# A nanobody interface on release factor A from Chryseobacterium

A phenylalanine in a short loop between helices marks the binding site on protein subunit release factor A from Chryseobacterium. The binder, a nanobody, meets this residue with its framework and spreads its three CDR loops over the neighbouring helices. All structures and binding outcomes described here are computational predictions, and none has been measured.

Target sequence: MENKEELTNRLKNLLKRKEEFSILLENFNFQTKKEADQYIKNNQSKFDELKKITEEIREVKFLLMTPQEKNQYLEEQKKLKEKYSGN

Starting nanobody: QVQLVETGGGLVQAGGSLRLSCAASGNLDDFDLTGWFRQAPGKQRELVAAIIFGDVILYADSVKGRFTISRDNTKGSVYLQMNSLKPEDTAVYYCAAFYFYPSEDDNHYWGRGTQVTVSS

The two are predicted to dock like this:
């Protein structure tokens, strides 16, 4: 299990990697819905990698939370699920 | 299905600020991307700022340091604070929510847009 210093360094590196995807935003240009869909498909591997980085950032941020912060986060997630759980 | 409504556009002098708001009828955390696009006359619609996969924020290079995206989960609202505005920022700004893994034609949701005009 990573200690606080290791988690902080991992988060710093993940955030730096995330910034490398700003070009993905710069190139997200289109006239039509089909063009937008095609852009996503053409760059699916980059979107998949960004999703993975985002999930790791979320995990590390949670692990860096205090017990009080974790409890608050979990309660907020529960309330959001209840608010929008319409089945 | 989610409905998105933008407010806050207007006319402002270069160097000025505007704050755009987007009200959502549903939970934006379910979308892969929630954010702001813009389109100037004769140009393609381009992504400006986004909250990706629920909590990771990215900006187009042209707006970094000037624009800030934020979200209020209790109100279901997304905001774009635009500072140090330039004439090049003149466009219709659209709030949008996307799924990246579409199975049907319902993978994008858009507001009607709000006009931002920056005079020199």

Numbering runs sequentially along each chain and follows no antibody scheme. At the start, nanobody F37, Q44, R45 and W110 gather around that phenylalanine, the target's F30. CDR2 lies across target K18, L25 and the helix running from L50 to R58. CDR3 covers target K33, D37, I40 and F47, while CDR1 reaches Y84. Each trial makes one or more replacements in the template, meaning the best design so far, and is judged against it.

## Contacts across the three CDR loops

Trial 1 combines N to W at position 27, F to Y at position 53, V to Y at position 56 and N to Y at position 107. The variant is a poorer predicted binder and is set aside. It adopts a different pose, in which positions 27 and 107 lose their steady contacts with the target. Nanobody Y53 stays against target L50 and T54 but leaves K51 and R58, and Y56 moves from K18 and T54 to L25. The added bulk may not fit the original arrangement, though no single replacement can be blamed.

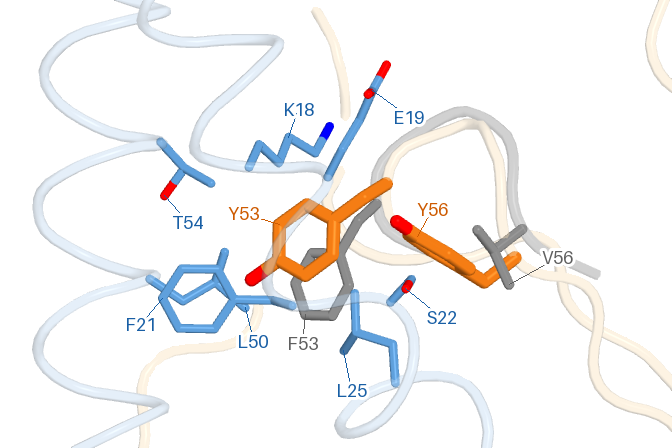
F to Y at position 53 and V to Y at position 56 near target K18, L25, L50 and T54, with the template overlaid on the variant (old side chains gray, new ones orange, target residues blue). Here and below, any dashes link polar atoms that lie close in one sampled model; the description keeps to bonds found in a majority of the models.

Trial 2, N to S at position 107, is predicted to be tolerated, and the template stays. The asparagine forms hydrogen bonds with target K33 and D37, whereas the shorter serine keeps only the bond to D37. The link to K33 therefore seems to contribute little.

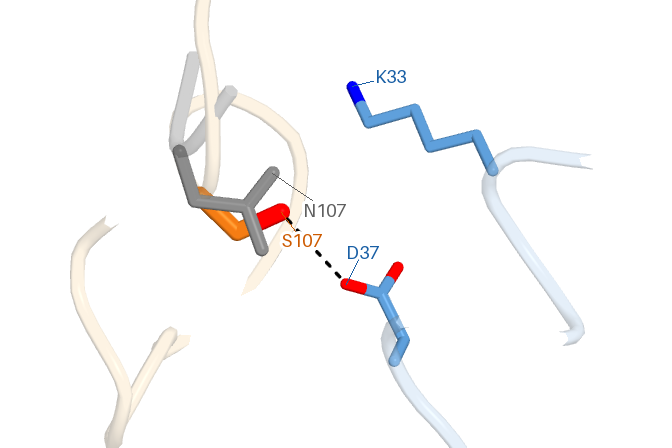
N to S at position 107, beside target K33 and D37.

Trial 3 makes G to L at position 26, D to S at position 29, V to T at position 56 and Y to I at position 101. Predicted binding is essentially unchanged, so none is kept. Positions 26 and 29 still only graze target Y84 and L80. The new threonine stays against target K18 and hydrogen-bonds to T54, while the isoleucine gives up the tyrosine's bond to D48. Elsewhere the framework gains packing near target E76 and K79 but loses some at F28 and F30, and nanobody D55 loses its salt bridge to R58. Gains and losses may simply cancel.

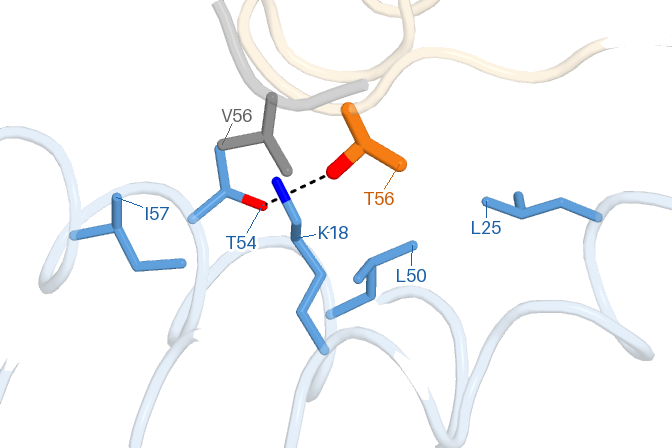
V to T at position 56, among target K18, L25, L50, T54 and I57.

## CDR2 and the helices beneath it

In trial 4, D to K at position 55 is predicted to be severely damaging and is rejected. The aspartate pairs with target R58, but with lysine the complex has no reliable pose, so no new contacts can be described. Repulsion is a plausible cause, since the replacement would bring a positive charge close to target R58 and K61.

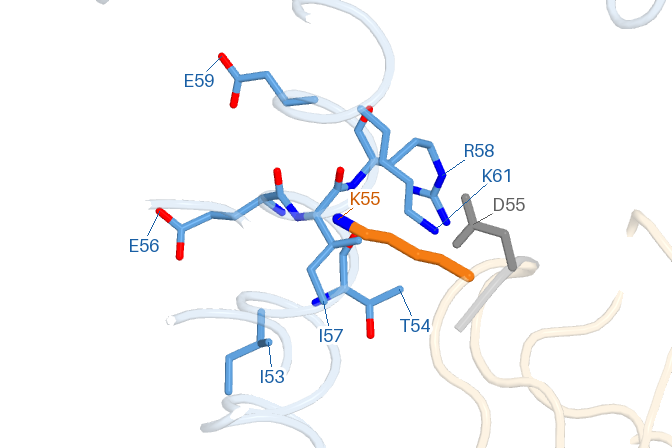
D to K at position 55 near target T54, I57, R58 and K61, with the variant laid onto the template's pose.

Trial 5, D to L at position 55, is expected to help greatly, and this variant becomes the template. In place of the salt bridge, leucine packs against target T54, I57 and R58. Nearby, nanobody L58 adds contacts with target E19 and F21. Arginine has a hydrocarbon stretch beneath its charged tip, which can form a nonpolar patch with the neighbouring threonine and isoleucine. Taken together, the variants at position 55 suggest that covering this patch is worth more than pairing with the charge, provided no like charge is introduced.

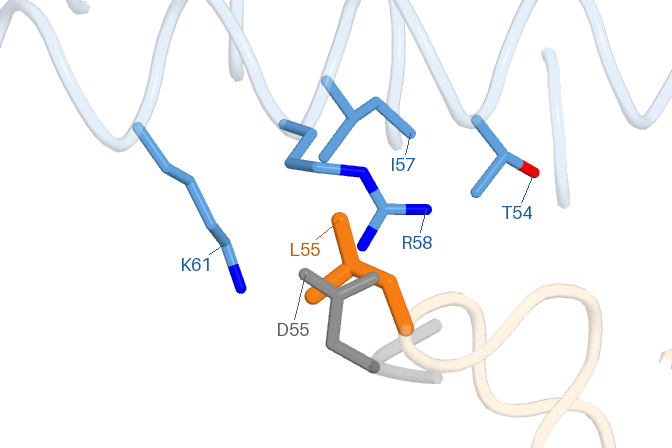
D to L at position 55, with target T54, I57, R58 and K61.

In trial 6, L to F at position 58 gives a better predicted binder and is carried forward. The leucine touches target K18, E19, F21 and L25, whereas the phenylalanine settles on L25 and E26. Nanobody I52 also moves from target L50 to L25, and a backbone hydrogen bond to K18 and a salt bridge to E19 disappear. The broad ring may cover the surface around L25 well enough to outweigh those losses.

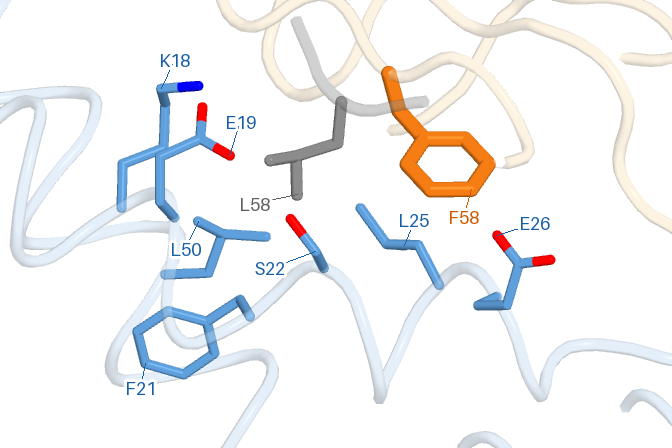
L to F at position 58, along the target helix carrying K18, F21, L25 and E26.

Trial 7 makes F to Y at position 53, this time alone, and is predicted to be neutral, leaving the template as it is. Tyrosine preserves the packing on target L50, K51 and T54 and the backbone hydrogen bond to R58. Its hydroxyl also reaches the backbone of target F47, without evident benefit, perhaps because that bond merely replaces one to water.

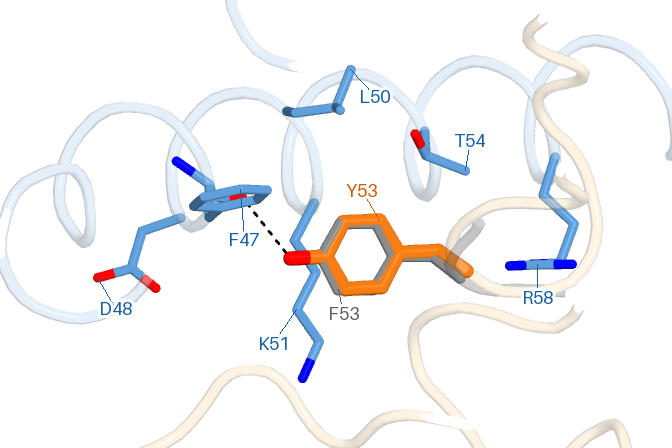
F to Y at position 53, near target F47, L50, K51, T54 and R58.

## The CDR1 and CDR3 flanks

Trial 8, D to E at position 106, leaves predicted binding about level and is not adopted. Neither acid holds a steady contact with the target, so lengthening the side chain while keeping its charge has little to act on.

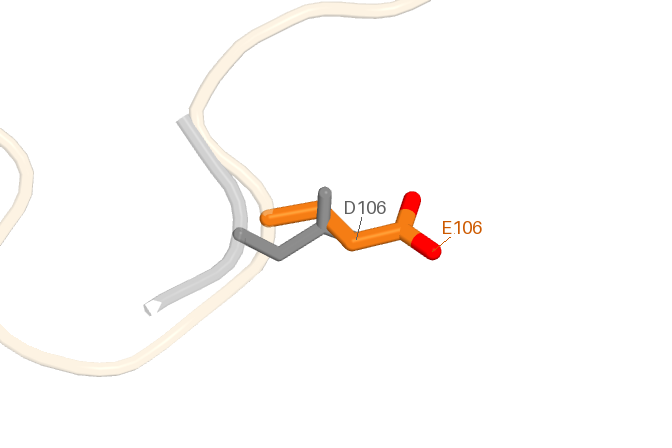
D to E at position 106, with no target residue close enough to be drawn.

In trial 9, L to I at position 28 is predicted to make little difference, and the template is retained. Neither isomer engages the target consistently. The framework picks up hydrogen bonds to target Q31, and nanobody Y101 stops packing on D48, with no apparent net effect.

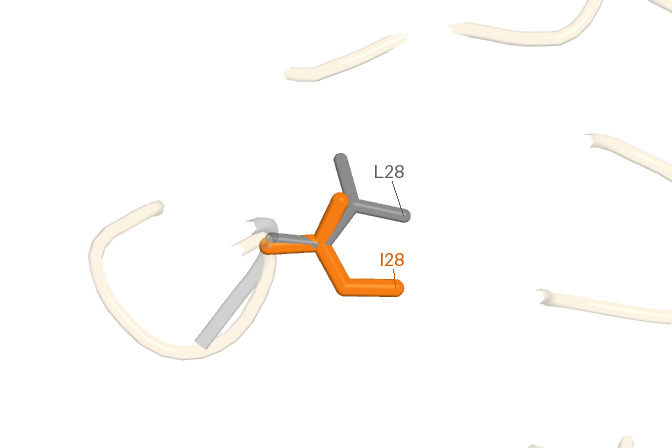
L to I at position 28, with no target residue within drawing range.

Trial 10 makes N to W at position 27 on its own. It is expected to hurt badly and is discarded. The asparagine rests on target Y84, but the tryptophan lies against M65 and Y73 in a shifted pose. Distant contacts suffer too, including the backbone hydrogen bond between nanobody L47 and target F28. The large ring seems unable to take the asparagine's place without displacing the nanobody. This may also have contributed to the result of trial 1.

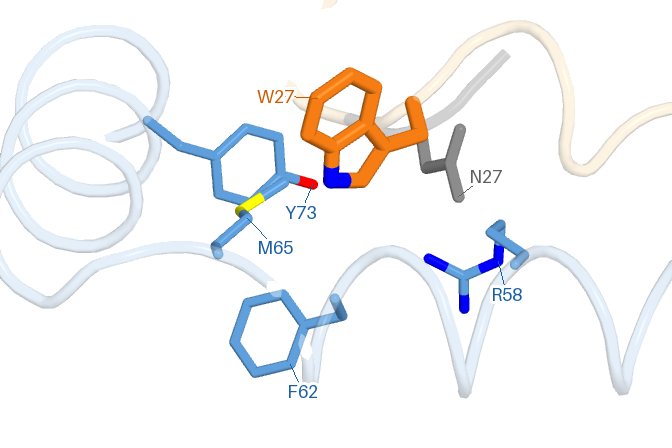
N to W at position 27 near target F62, M65 and Y73, with the template overlaid on the variant.

In trial 11, N to R at position 107 is predicted to be tolerated but brings no advantage, so asparagine stays. The hydrogen bond to target D37 is lost, and arginine forms no lasting contact despite that acid's opposite charge. Along with the serine variant, this suggests that the polar contacts at position 107 carry little of the interface.

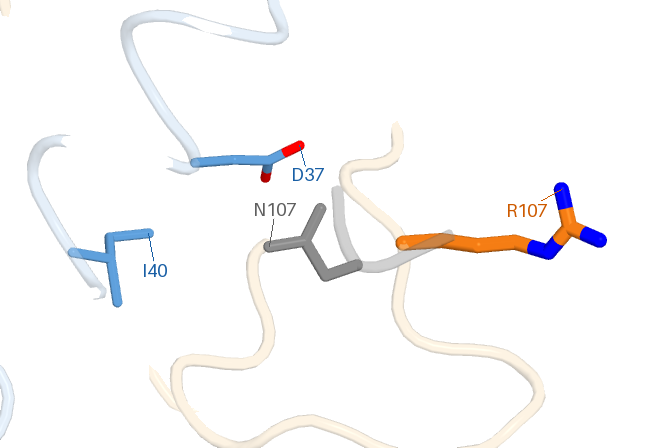
N to R at position 107, near target D37 and I40.

## Side chains facing the loop and its neighbouring helices

Trial 12, F to N at position 58, yields a far poorer predicted binder and is dropped. The packing on target L25 and E26 gives way to a hydrogen bond with the backbone of F28. The pose shifts, and framework residues F37 and Q44 lose packing against the target's F28 to F30 loop. New contacts with target K51 do not compensate. A small polar side chain apparently cannot supply the cover for L25 that leucine or phenylalanine provides.

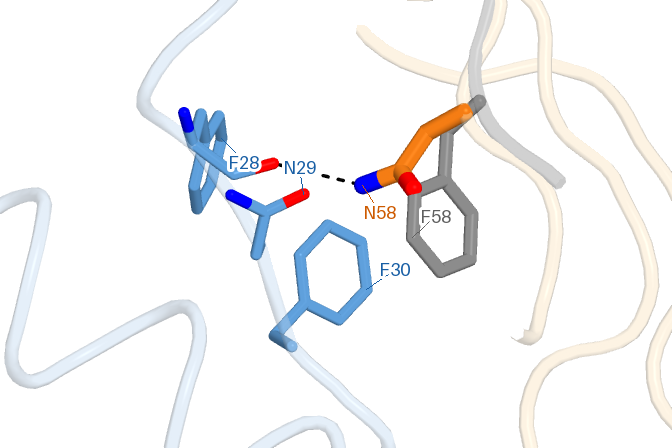
F to N at position 58 near target F28, N29 and F30, with the template overlaid on the variant.

Trial 13 joins L to I at position 28, D to L at position 29, V to L at position 56 and H to Q at position 108. The set is predicted to be advantageous, and all four pass into the template. Where aspartate only brushed target L80, nanobody L29 packs on both L80 and Y84. L56 keeps the valine's contacts with target K18 and T54 and extends to L50. Q108 retains the histidine's contacts with target K33 and D37 and adds a hydrogen bond to the K33 backbone. Meanwhile, nanobody Y101 loses its hold on target Q44 and D48.

Nanobody I28 still makes no steady contact and was neutral alone, so the gain probably comes from the other replacements. Fuller nonpolar packing is a reasonable explanation, but their separate contributions are unknown.

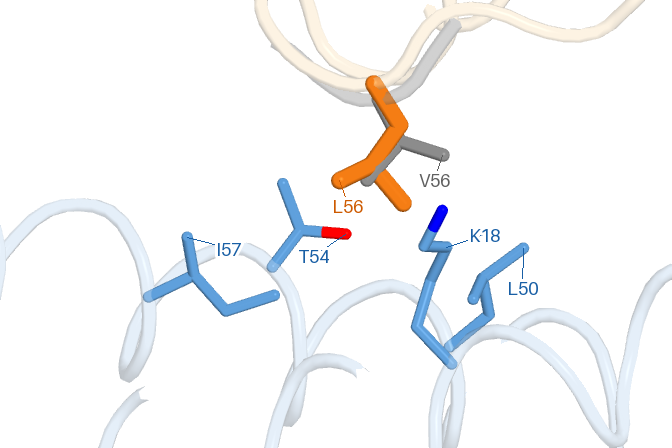
V to L at position 56, among target K18, L50, T54 and I57.

In trial 14, F to L at position 100 has no clear effect on predicted binding and is not retained. Leucine packs on target I40 and F47 as the ring does. The backbone hydrogen bond to target Q44 is lost, while nanobody P102 comes to rest against that residue. This patch appears to accept either an aliphatic or an aromatic partner.

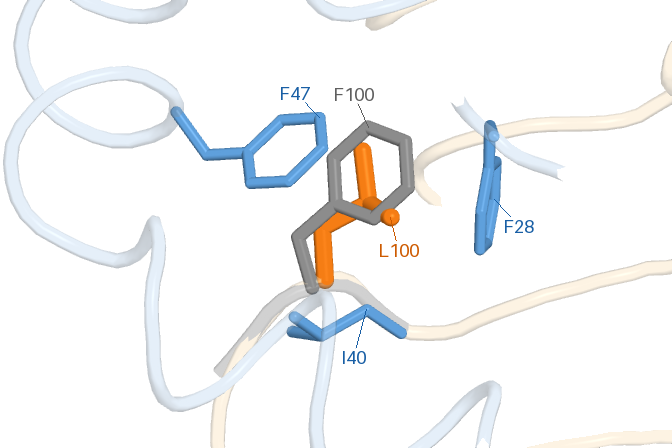
F to L at position 100, with target F28, I40 and F47.

Trial 15, P to G at position 102, is predicted to be tolerated, with no change of template. Proline makes only glancing contact with target Q44, and glycine is similarly marginal near D37 and K41. Nanobody E104 moves close to the like-charged target D37, and Q108 loses its bond to that residue. The interface seems able to absorb this rearrangement of the presumably more flexible loop.

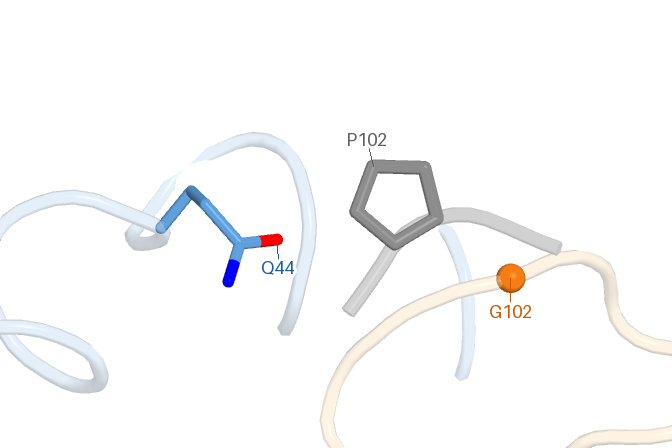
P to G at position 102, near target Q44.

With F to Y at position 58, trial 16 gives a comparable predicted binder, and phenylalanine is kept. The ring still lies on target L25, and tyrosine now hydrogen-bonds to the side chain and backbone of E26. Against this, nanobody L47 loses its backbone bond to target F28, and D61 no longer packs on E26. The shared aromatic ring appears to matter more than the hydroxyl.

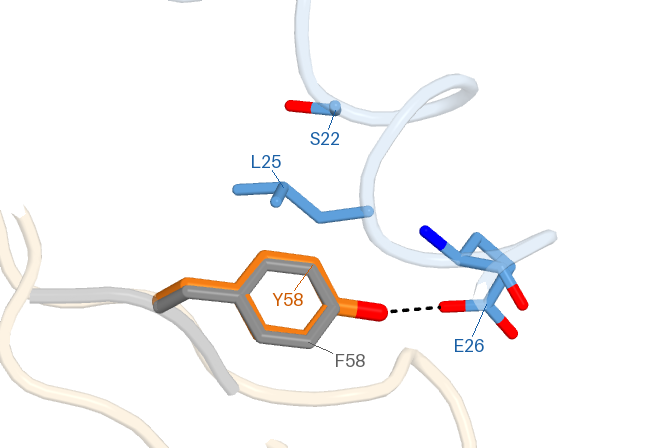
F to Y at position 58, beside target S22, L25 and E26.

## The interface as a whole

The best design is the template from trial 13, a far better predicted binder than the starting nanobody, with a confidently modelled interface. It carries the replacements I28, L29, L55, L56, F58 and Q108.

Final nanobody: QVQLVETGGGLVQAGGSLRLSCAASGNILDFDLTGWFRQAPGKQRELVAAIIFGLLIFYADSVKGRFTISRDNTKGSVYLQMNSLKPEDTAVYYCAAFYFYPSEDDNQYWGRGTQVTVSS

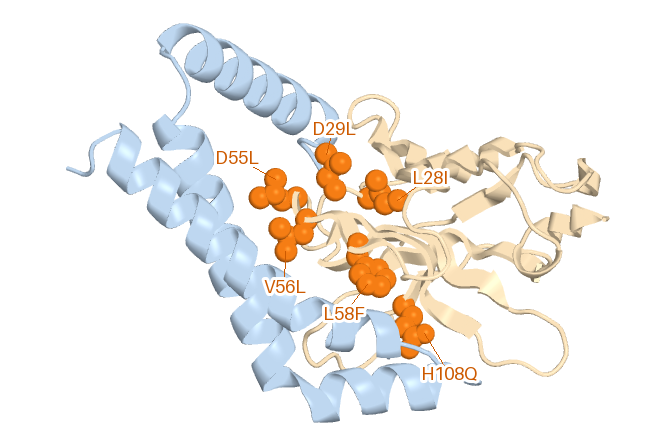
The whole final complex, with the target in pale blue, the nanobody in pale orange and side chains that differ from the start as orange spheres.

The predictions favor nonpolar cover of the target's helices, led by CDR2. The clearest preferences are leucine at nanobody position 55, against target T54, I57 and R58, and an aromatic ring at position 58, over target L25. Leucines at positions 29 and 56 and glutamine at 108 are supported only as a group. Position 53 accepts phenylalanine or tyrosine against target L50 to T54, and position 100 accepts phenylalanine or leucine against I40 and F47. The framework contacts around target F28 and F30 are present in both the starting and final designs, although no trial replaces those nanobody residues.

The predictions argue against lysine at position 55, a small polar residue such as asparagine at 58, and tryptophan at 27. Added hydroxyl groups at 53 and 58, and the replacements tried singly at 28, 102, 106 and 107, offer no predicted gain. What the models favor on this target is hydrophobic side chains sized to their patches, even at the cost of a salt bridge.